# Editing an antibody against a Chloroflexota Rieske domain-containing protein

The surface this antibody Fv covers is a patch of strands and loops on a Rieske domain-containing protein from Chloroflexota. The heavy chain lies mainly over a tryptophan and a cluster of acidic side chains, while the light chain meets a serine and a loop carrying an arginine.

Target sequence: MVEQEFVKVAEVGDVAPGEMTVVRLDRDQILLANVGGTFHAINNMCSHMKGRLAKSWLDDVEVICPFHSSRFSVVTGEALTRPATKSVQTYEVRISGEEILIKSANV

Starting antibody: VH: EVQLVQSGAEVKKPGSSVKVSCKASGGSFSRYSISWVRQAPGQGLEWMGVIFILTGFTNYAQKFQGRVTITADESTSTAYMELSSLRSEDTAVYYCARRPSTPGSGYALAYWGQGTLVTVSS VL: NFMLTQPHSVSESPGKTVTISCTRSSGSIGDHEVQWYQQRPGSAPTTVIYDSSKRPSGVPDRFSGSIDSSSNSASLTISGLKTEDEADYYCQSHSSSGPHLVFGGGTKLTVL

Everything said here about structures and binding comes from computation, with nothing measured in a laboratory. Residues are numbered sequentially along each chain, not by an antibody numbering scheme. Each variant is made from and compared with the reference, meaning the best design up to that point.

## 1. What does heavy-chain G104->I + Y107->D do?

It brings a large predicted loss. In the reference, heavy-chain G104 hydrogen-bonds through its backbone to target E62, while its CDR-H3 neighbour Y107 bonds to the backbone of target S69 and rests against target R71. The variant cannot be placed reliably, so its contacts are unknown. Isoleucine may crowd the loop, and aspartate lacks the tyrosine's reach and flat ring, but their effects cannot be separated.

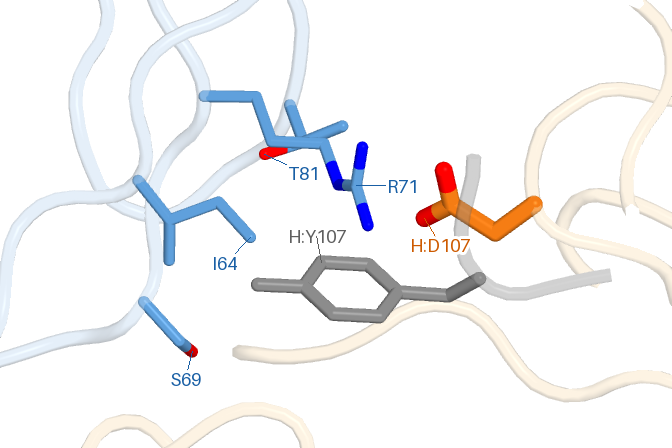
Heavy-chain Y107->D is overlaid on the reference pose, with the old side chain gray, the new one orange and target I64, S69, R71 and T81 blue. Only one of the repeated predictions is pictured each time, with dashes for its possible hydrogen bonds; the text goes by what most predictions agree on, which may be fewer bonds.

## 2. How does light-chain S52->D + S97->D fare?

It ranks higher and becomes the reference. In CDR-L2, light-chain S52 only grazes target R82, whereas D52 forms a salt bridge with it. In CDR-L3, light-chain S97 brushes target P66, F67 and S69, and D97 is similarly marginal beside target W57 and P66. The new charge pair is the likelier source of the gain, although neither edit is tested alone.

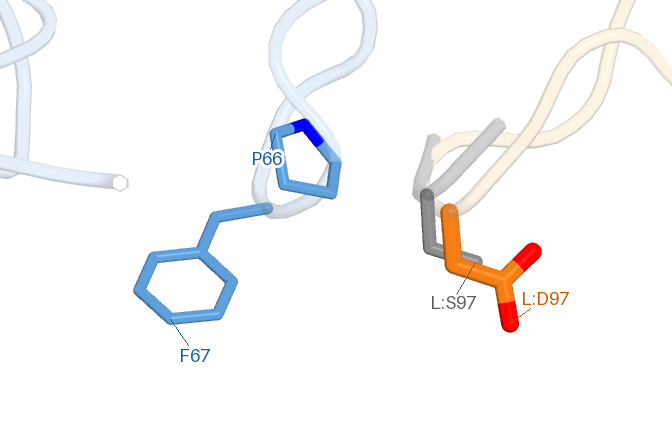
Light-chain S97->D is shown with target P66 and F67.

## 3. What follows from heavy-chain R31->N + Y32->N?

The modelled interface deteriorates, and both CDR-H1 edits are dropped. Heavy-chain N31 keeps the backbone hydrogen bond to target D60 and lies against that residue, but a neutral amide cannot replace the arginine's salt bridge. Heavy-chain Y32 leans on target D60, while the smaller N32 just reaches target D59.

Elsewhere, CDR-L3 gains backbone bonding to target S69, and target R71 gains packing from heavy-chain R99 but loses its bond to heavy-chain G106. The loss of both charge and ring around target D60 plausibly outweighs the additions.

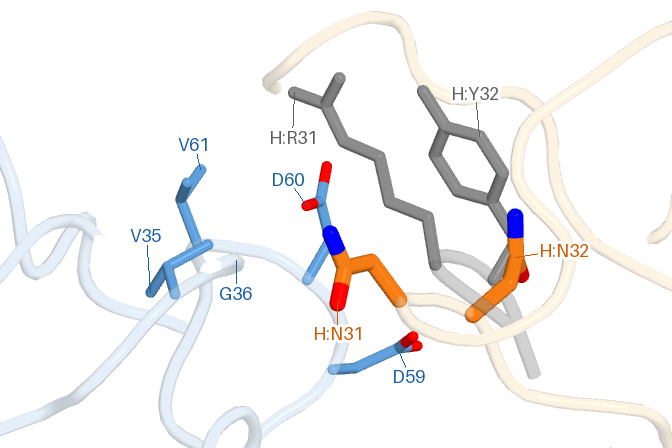
Heavy-chain R31->N + Y32->N is shown near target D59, D60 and V61.

## 4. Where does heavy-chain F57->W + R99->N + light-chain H32->N rank?

It ranks far lower, with no dependable pose, so the reference stands. In that reference, heavy-chain F57 has no stable contact and light-chain H32 only skims target S69 and R82. Heavy-chain R99, however, forms salt bridges with target D59 and E62, despite the like charge of target R71 nearby. Removing this partner for the acidic cluster is the leading suspect, though the other edits may contribute.

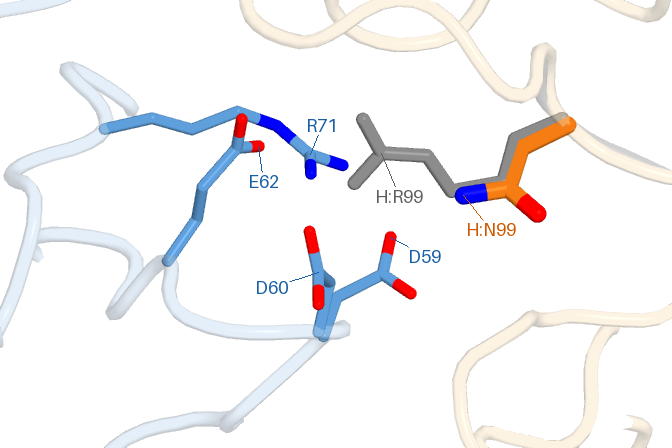
Heavy-chain R99->N is overlaid on the reference pose among target D59, D60, E62 and R71.

## 5. What happens with heavy-chain S33->R?

By the model, this variant is much less likely to bind, and it is set aside. Heavy-chain S33 hydrogen-bonds to target D59 through both its backbone and its hydroxyl. Arginine looks attractive beside an aspartate, yet it yields no trustworthy placement. The position probably needs a short side chain that fits close to the carboxylate, and opposite charge does not make up for a poor fit.

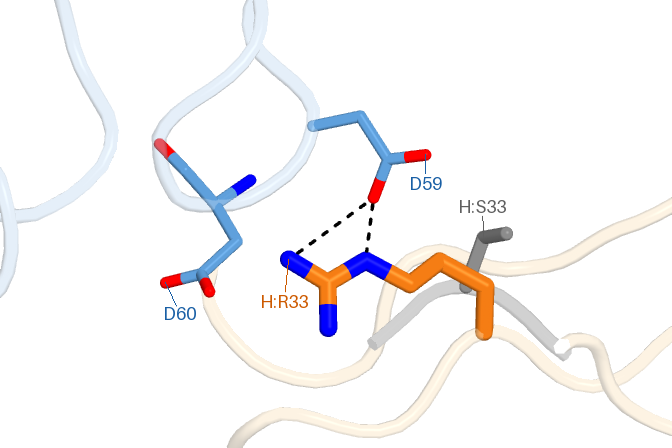
Heavy-chain S33->R is shown beside target D59 and D60.

## 6. How does heavy-chain Y32->D compare?

The predicted loss is large, and the tyrosine stays. Its ring lies against target D60 in the reference, while the variant's position on the target is uncertain. Aspartate removes that ring and puts a negative charge near target D59 and D60. Repulsion would explain why it fares worse than variant 3, which has a neutral asparagine here.

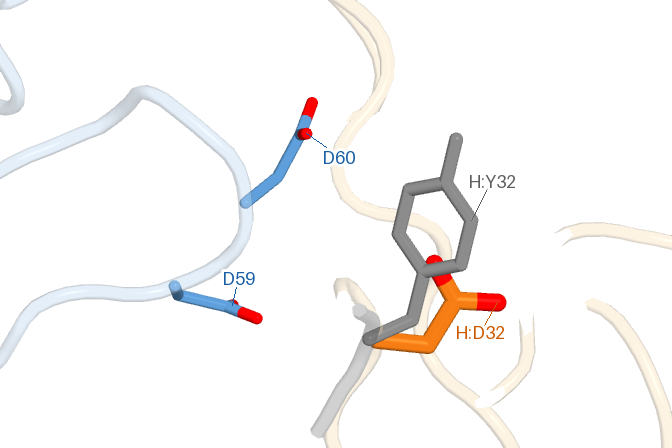
Heavy-chain Y32->D is overlaid on the reference pose next to target D59 and D60.

## 7. What is the effect of heavy-chain G106->E + light-chain P99->V?

The modelled interface deteriorates sharply, and neither edit is kept. In the reference, the backbone of heavy-chain G106 hydrogen-bonds to target R71, and light-chain P99 sits against target W57. The new contacts cannot be read with confidence. Glutamate could in principle pair with the arginine, but it may not fit where glycine does, and valine may disturb a loop shaped by proline.

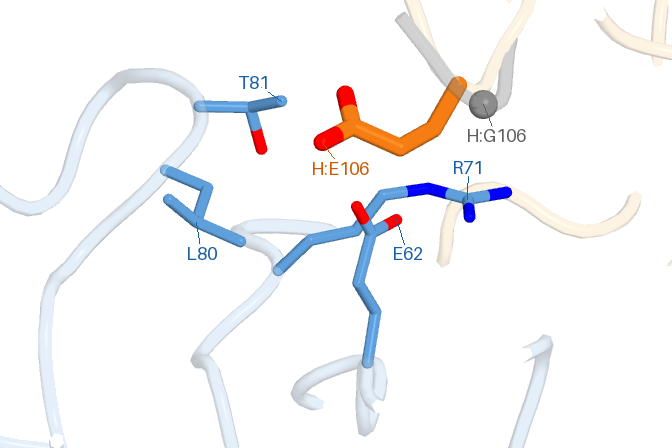
Heavy-chain G106->E is overlaid on the reference pose with target E62, R71, L80 and T81.

## 8. What does heavy-chain Y107->E + light-chain H94->Y do?

It ranks far below the reference and is discarded, with no convincing arrangement on the target. Heavy-chain Y107 again loses the side chain that bonds to target S69 and lies along target R71. Light-chain H94 has only faint contact with target S69 in the reference, and a larger tyrosine might crowd that spot. Either edit could be responsible.

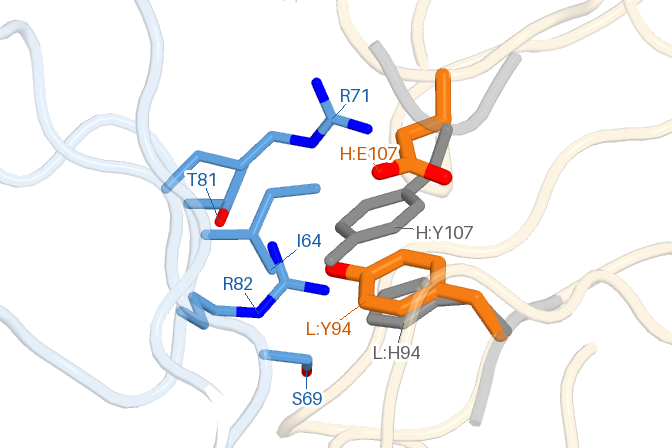
Heavy-chain Y107->E + light-chain H94->Y is overlaid on the reference pose near target I64, S69, R71, T81 and R82.

## 9. How does light-chain H94->N fare?

It is more likely to bind, by the model, and is carried forward. Like histidine, the asparagine merely grazes target S69, so its own contacts do not explain the gain. Elsewhere, heavy-chain Y107 now also rests against target S69, while light-chain D51 loses its salt bridge to target R82. A smaller, neutral side chain may give the tyrosine room to settle.

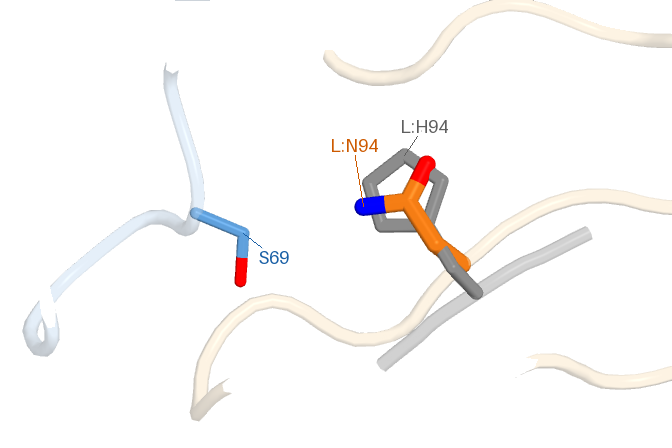
Light-chain H94->N is shown beside target S69.

## 10. What comes of heavy-chain R99->M + Y107->L + light-chain N94->H?

The result is a large predicted loss, with no reliable pose, and the reference is unchanged. Methionine cannot make the salt bridges from heavy-chain R99 to target D59 and E62. Leucine lacks the hydroxyl and ring with which heavy-chain Y107 engages target S69 and R71. The light-chain edit reverses the previous gain at a position with little direct contact. All three may share the blame.

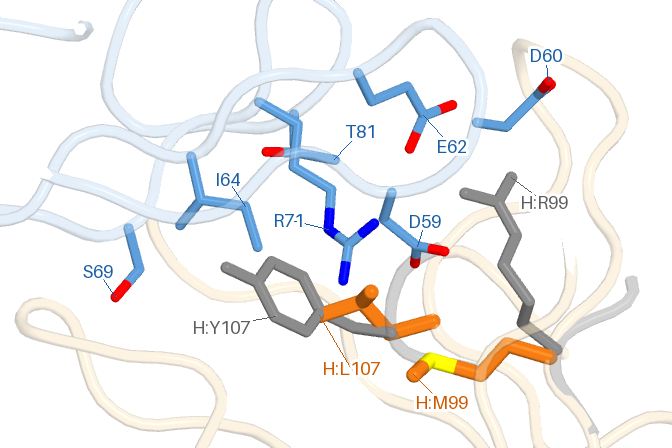
Heavy-chain R99->M + Y107->L is overlaid on the reference pose with target D59, E62, S69 and R71.

## 11. Where does heavy-chain T55->A + light-chain P99->K rank?

It ranks lower and is not retained. Heavy-chain T55 rests on target G18, whereas A55 meets target W57. Light-chain P99 lies against that tryptophan, but K99 only brushes target P66 and S69.

Light-chain D51 regains its salt bridge to target R82. However, target S69 loses packing from heavy-chain Y107 and a bond from light-chain S95, and light-chain D31 comes away from target P83. These shifts suggest that the proline helps seat the loops, although it is never edited alone.

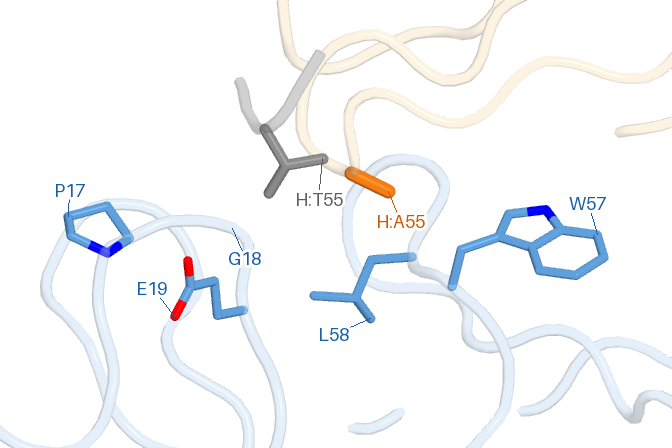
Heavy-chain T55->A is shown among target P17, G18, E19, W57 and L58.

## 12. What happens with light-chain G30->L + H32->Q?

The model finds it less likely to bind, so the reference holds. Both CDR-L1 positions hydrogen-bond to target R82 through their backbones before and after, which leaves the result unexplained locally.

Farther off, heavy-chain R99 and P103 gain contacts with target D59 and V61, respectively. Heavy-chain G106 loses its bond to target R71, light-chain D31 its packing against target P83, and light-chain S96 its bond to the backbone of target S69. The new side chains may shift how the whole antibody sits.

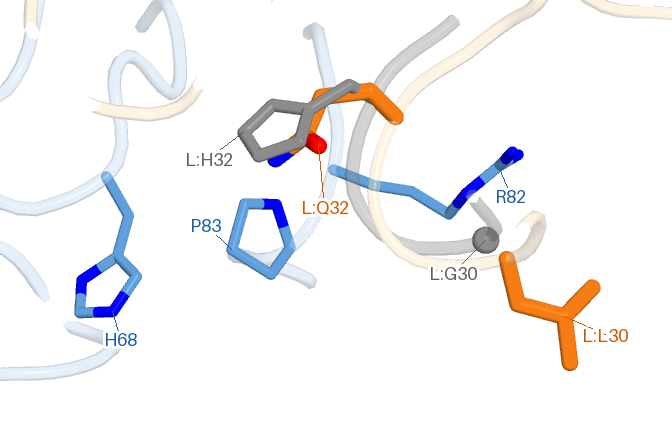
Light-chain G30->L + H32->Q is shown with target H68, R82 and P83.

## 13. How does heavy-chain F57->M + G106->D compare?

It ranks much lower, cannot be positioned with confidence, and is dropped. In the reference, heavy-chain F57 scarcely meets target W57, while heavy-chain G106 makes its backbone bond to target R71. As in variant 7, an acid replacing this glycine accompanies a large loss. The loop may need glycine's small size or flexibility, but both variants carry a second edit.

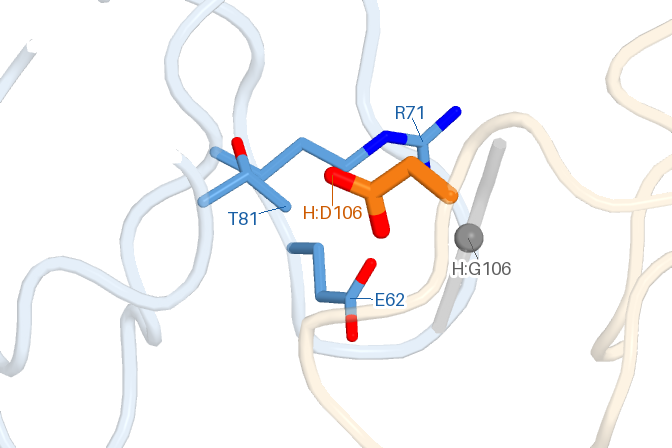
Heavy-chain G106->D is overlaid on the reference pose near target E62, R71 and T81.

## 14. What is the effect of heavy-chain L54->A + T55->G + light-chain S96->D?

The modelled interface improves, and all three edits enter the reference. Heavy-chain L54 lies against target P17 and G18, and heavy-chain T55 against the same glycine, while their smaller replacements only skim those residues. Light-chain D96 keeps the serine's backbone hydrogen bonds to target H68 and S69. No new contact accounts for the gain. Trimming CDR-H2 may let the other loops sit more comfortably, but no single edit can be credited.

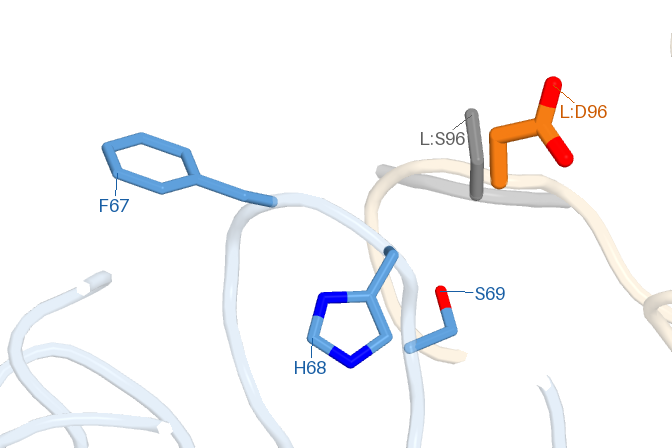
Light-chain S96->D is shown with target F67, H68 and S69.

## 15. What follows from light-chain N94->D?

A large predicted loss follows, and the asparagine is kept. Light-chain N94 has only a glancing contact with target S69, and the variant offers no dependable pose for comparison. Because the two side chains are nearly the same size, charge or hydrogen bonding is the likely cause. Aspartate cannot donate a side-chain hydrogen bond, and its charge would be costly if shielded from water.

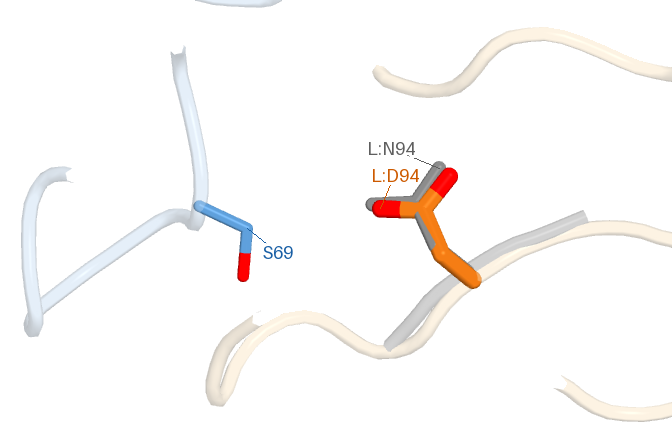
Light-chain N94->D is overlaid on the reference pose beside target S69.

## Which design ranks highest?

Variant 14 does, ranking far above the start, with a predicted interface of moderate confidence. It carries heavy-chain L54->A + T55->G and light-chain S52->D + H94->N + S96->D + S97->D.

Final antibody: VH: EVQLVQSGAEVKKPGSSVKVSCKASGGSFSRYSISWVRQAPGQGLEWMGVIFIAGGFTNYAQKFQGRVTITADESTSTAYMELSSLRSEDTAVYYCARRPSTPGSGYALAYWGQGTLVTVSS VL: NFMLTQPHSVSESPGKTVTISCTRSSGSIGDHEVQWYQQRPGSAPTTVIYDDSKRPSGVPDRFSGSIDSSSNSASLTISGLKTEDEADYYCQSNSDDGPHLVFGGGTKLTVL

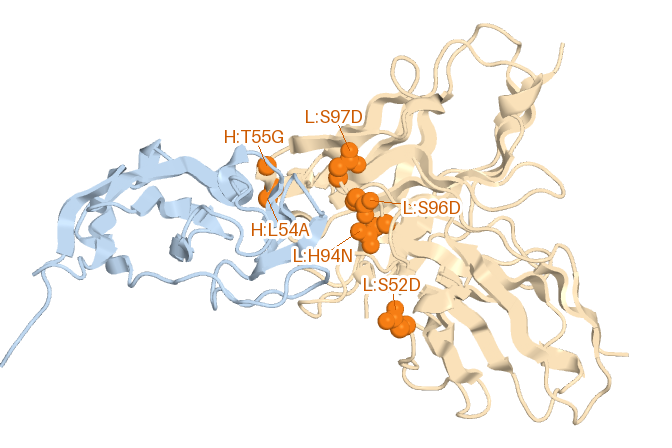
The whole final complex shows the target in pale blue and the antibody in pale orange, with side chains that differ from the start as orange spheres.

## What does this target want from a binder?

At the acidic cluster of target D59, D60 and E62, the predictions favor arginines at heavy-chain 31 and 99, a tyrosine at heavy-chain 32 and a small hydrogen-bonding serine at heavy-chain 33. Around target E62, S69 and R71, they favor heavy-chain G104, G106 and Y107, although all the CDR-H3 evidence comes from combined edits. Target W57 is met by rings: light-chain P99 and the untested heavy-chain F52.

On the light chain, the favored design offers the acids E33 and D52 to target R82, along with backbone hydrogen bonds from CDR-L1, while the CDR-L3 backbone engages target H68 and S69. A compact, neutral asparagine is preferred at light-chain 94, and heavy-chain 54 and 55 can be small.

The predictions argue most directly against arginine at heavy-chain 33 and aspartate at heavy-chain 32 or light-chain 94. Less directly, they argue against replacing the contacting glycines, arginine or tyrosine of CDR-H3. Complementary charge appears useful where the side chain fits and leaves the existing hydrogen bonds and packing intact.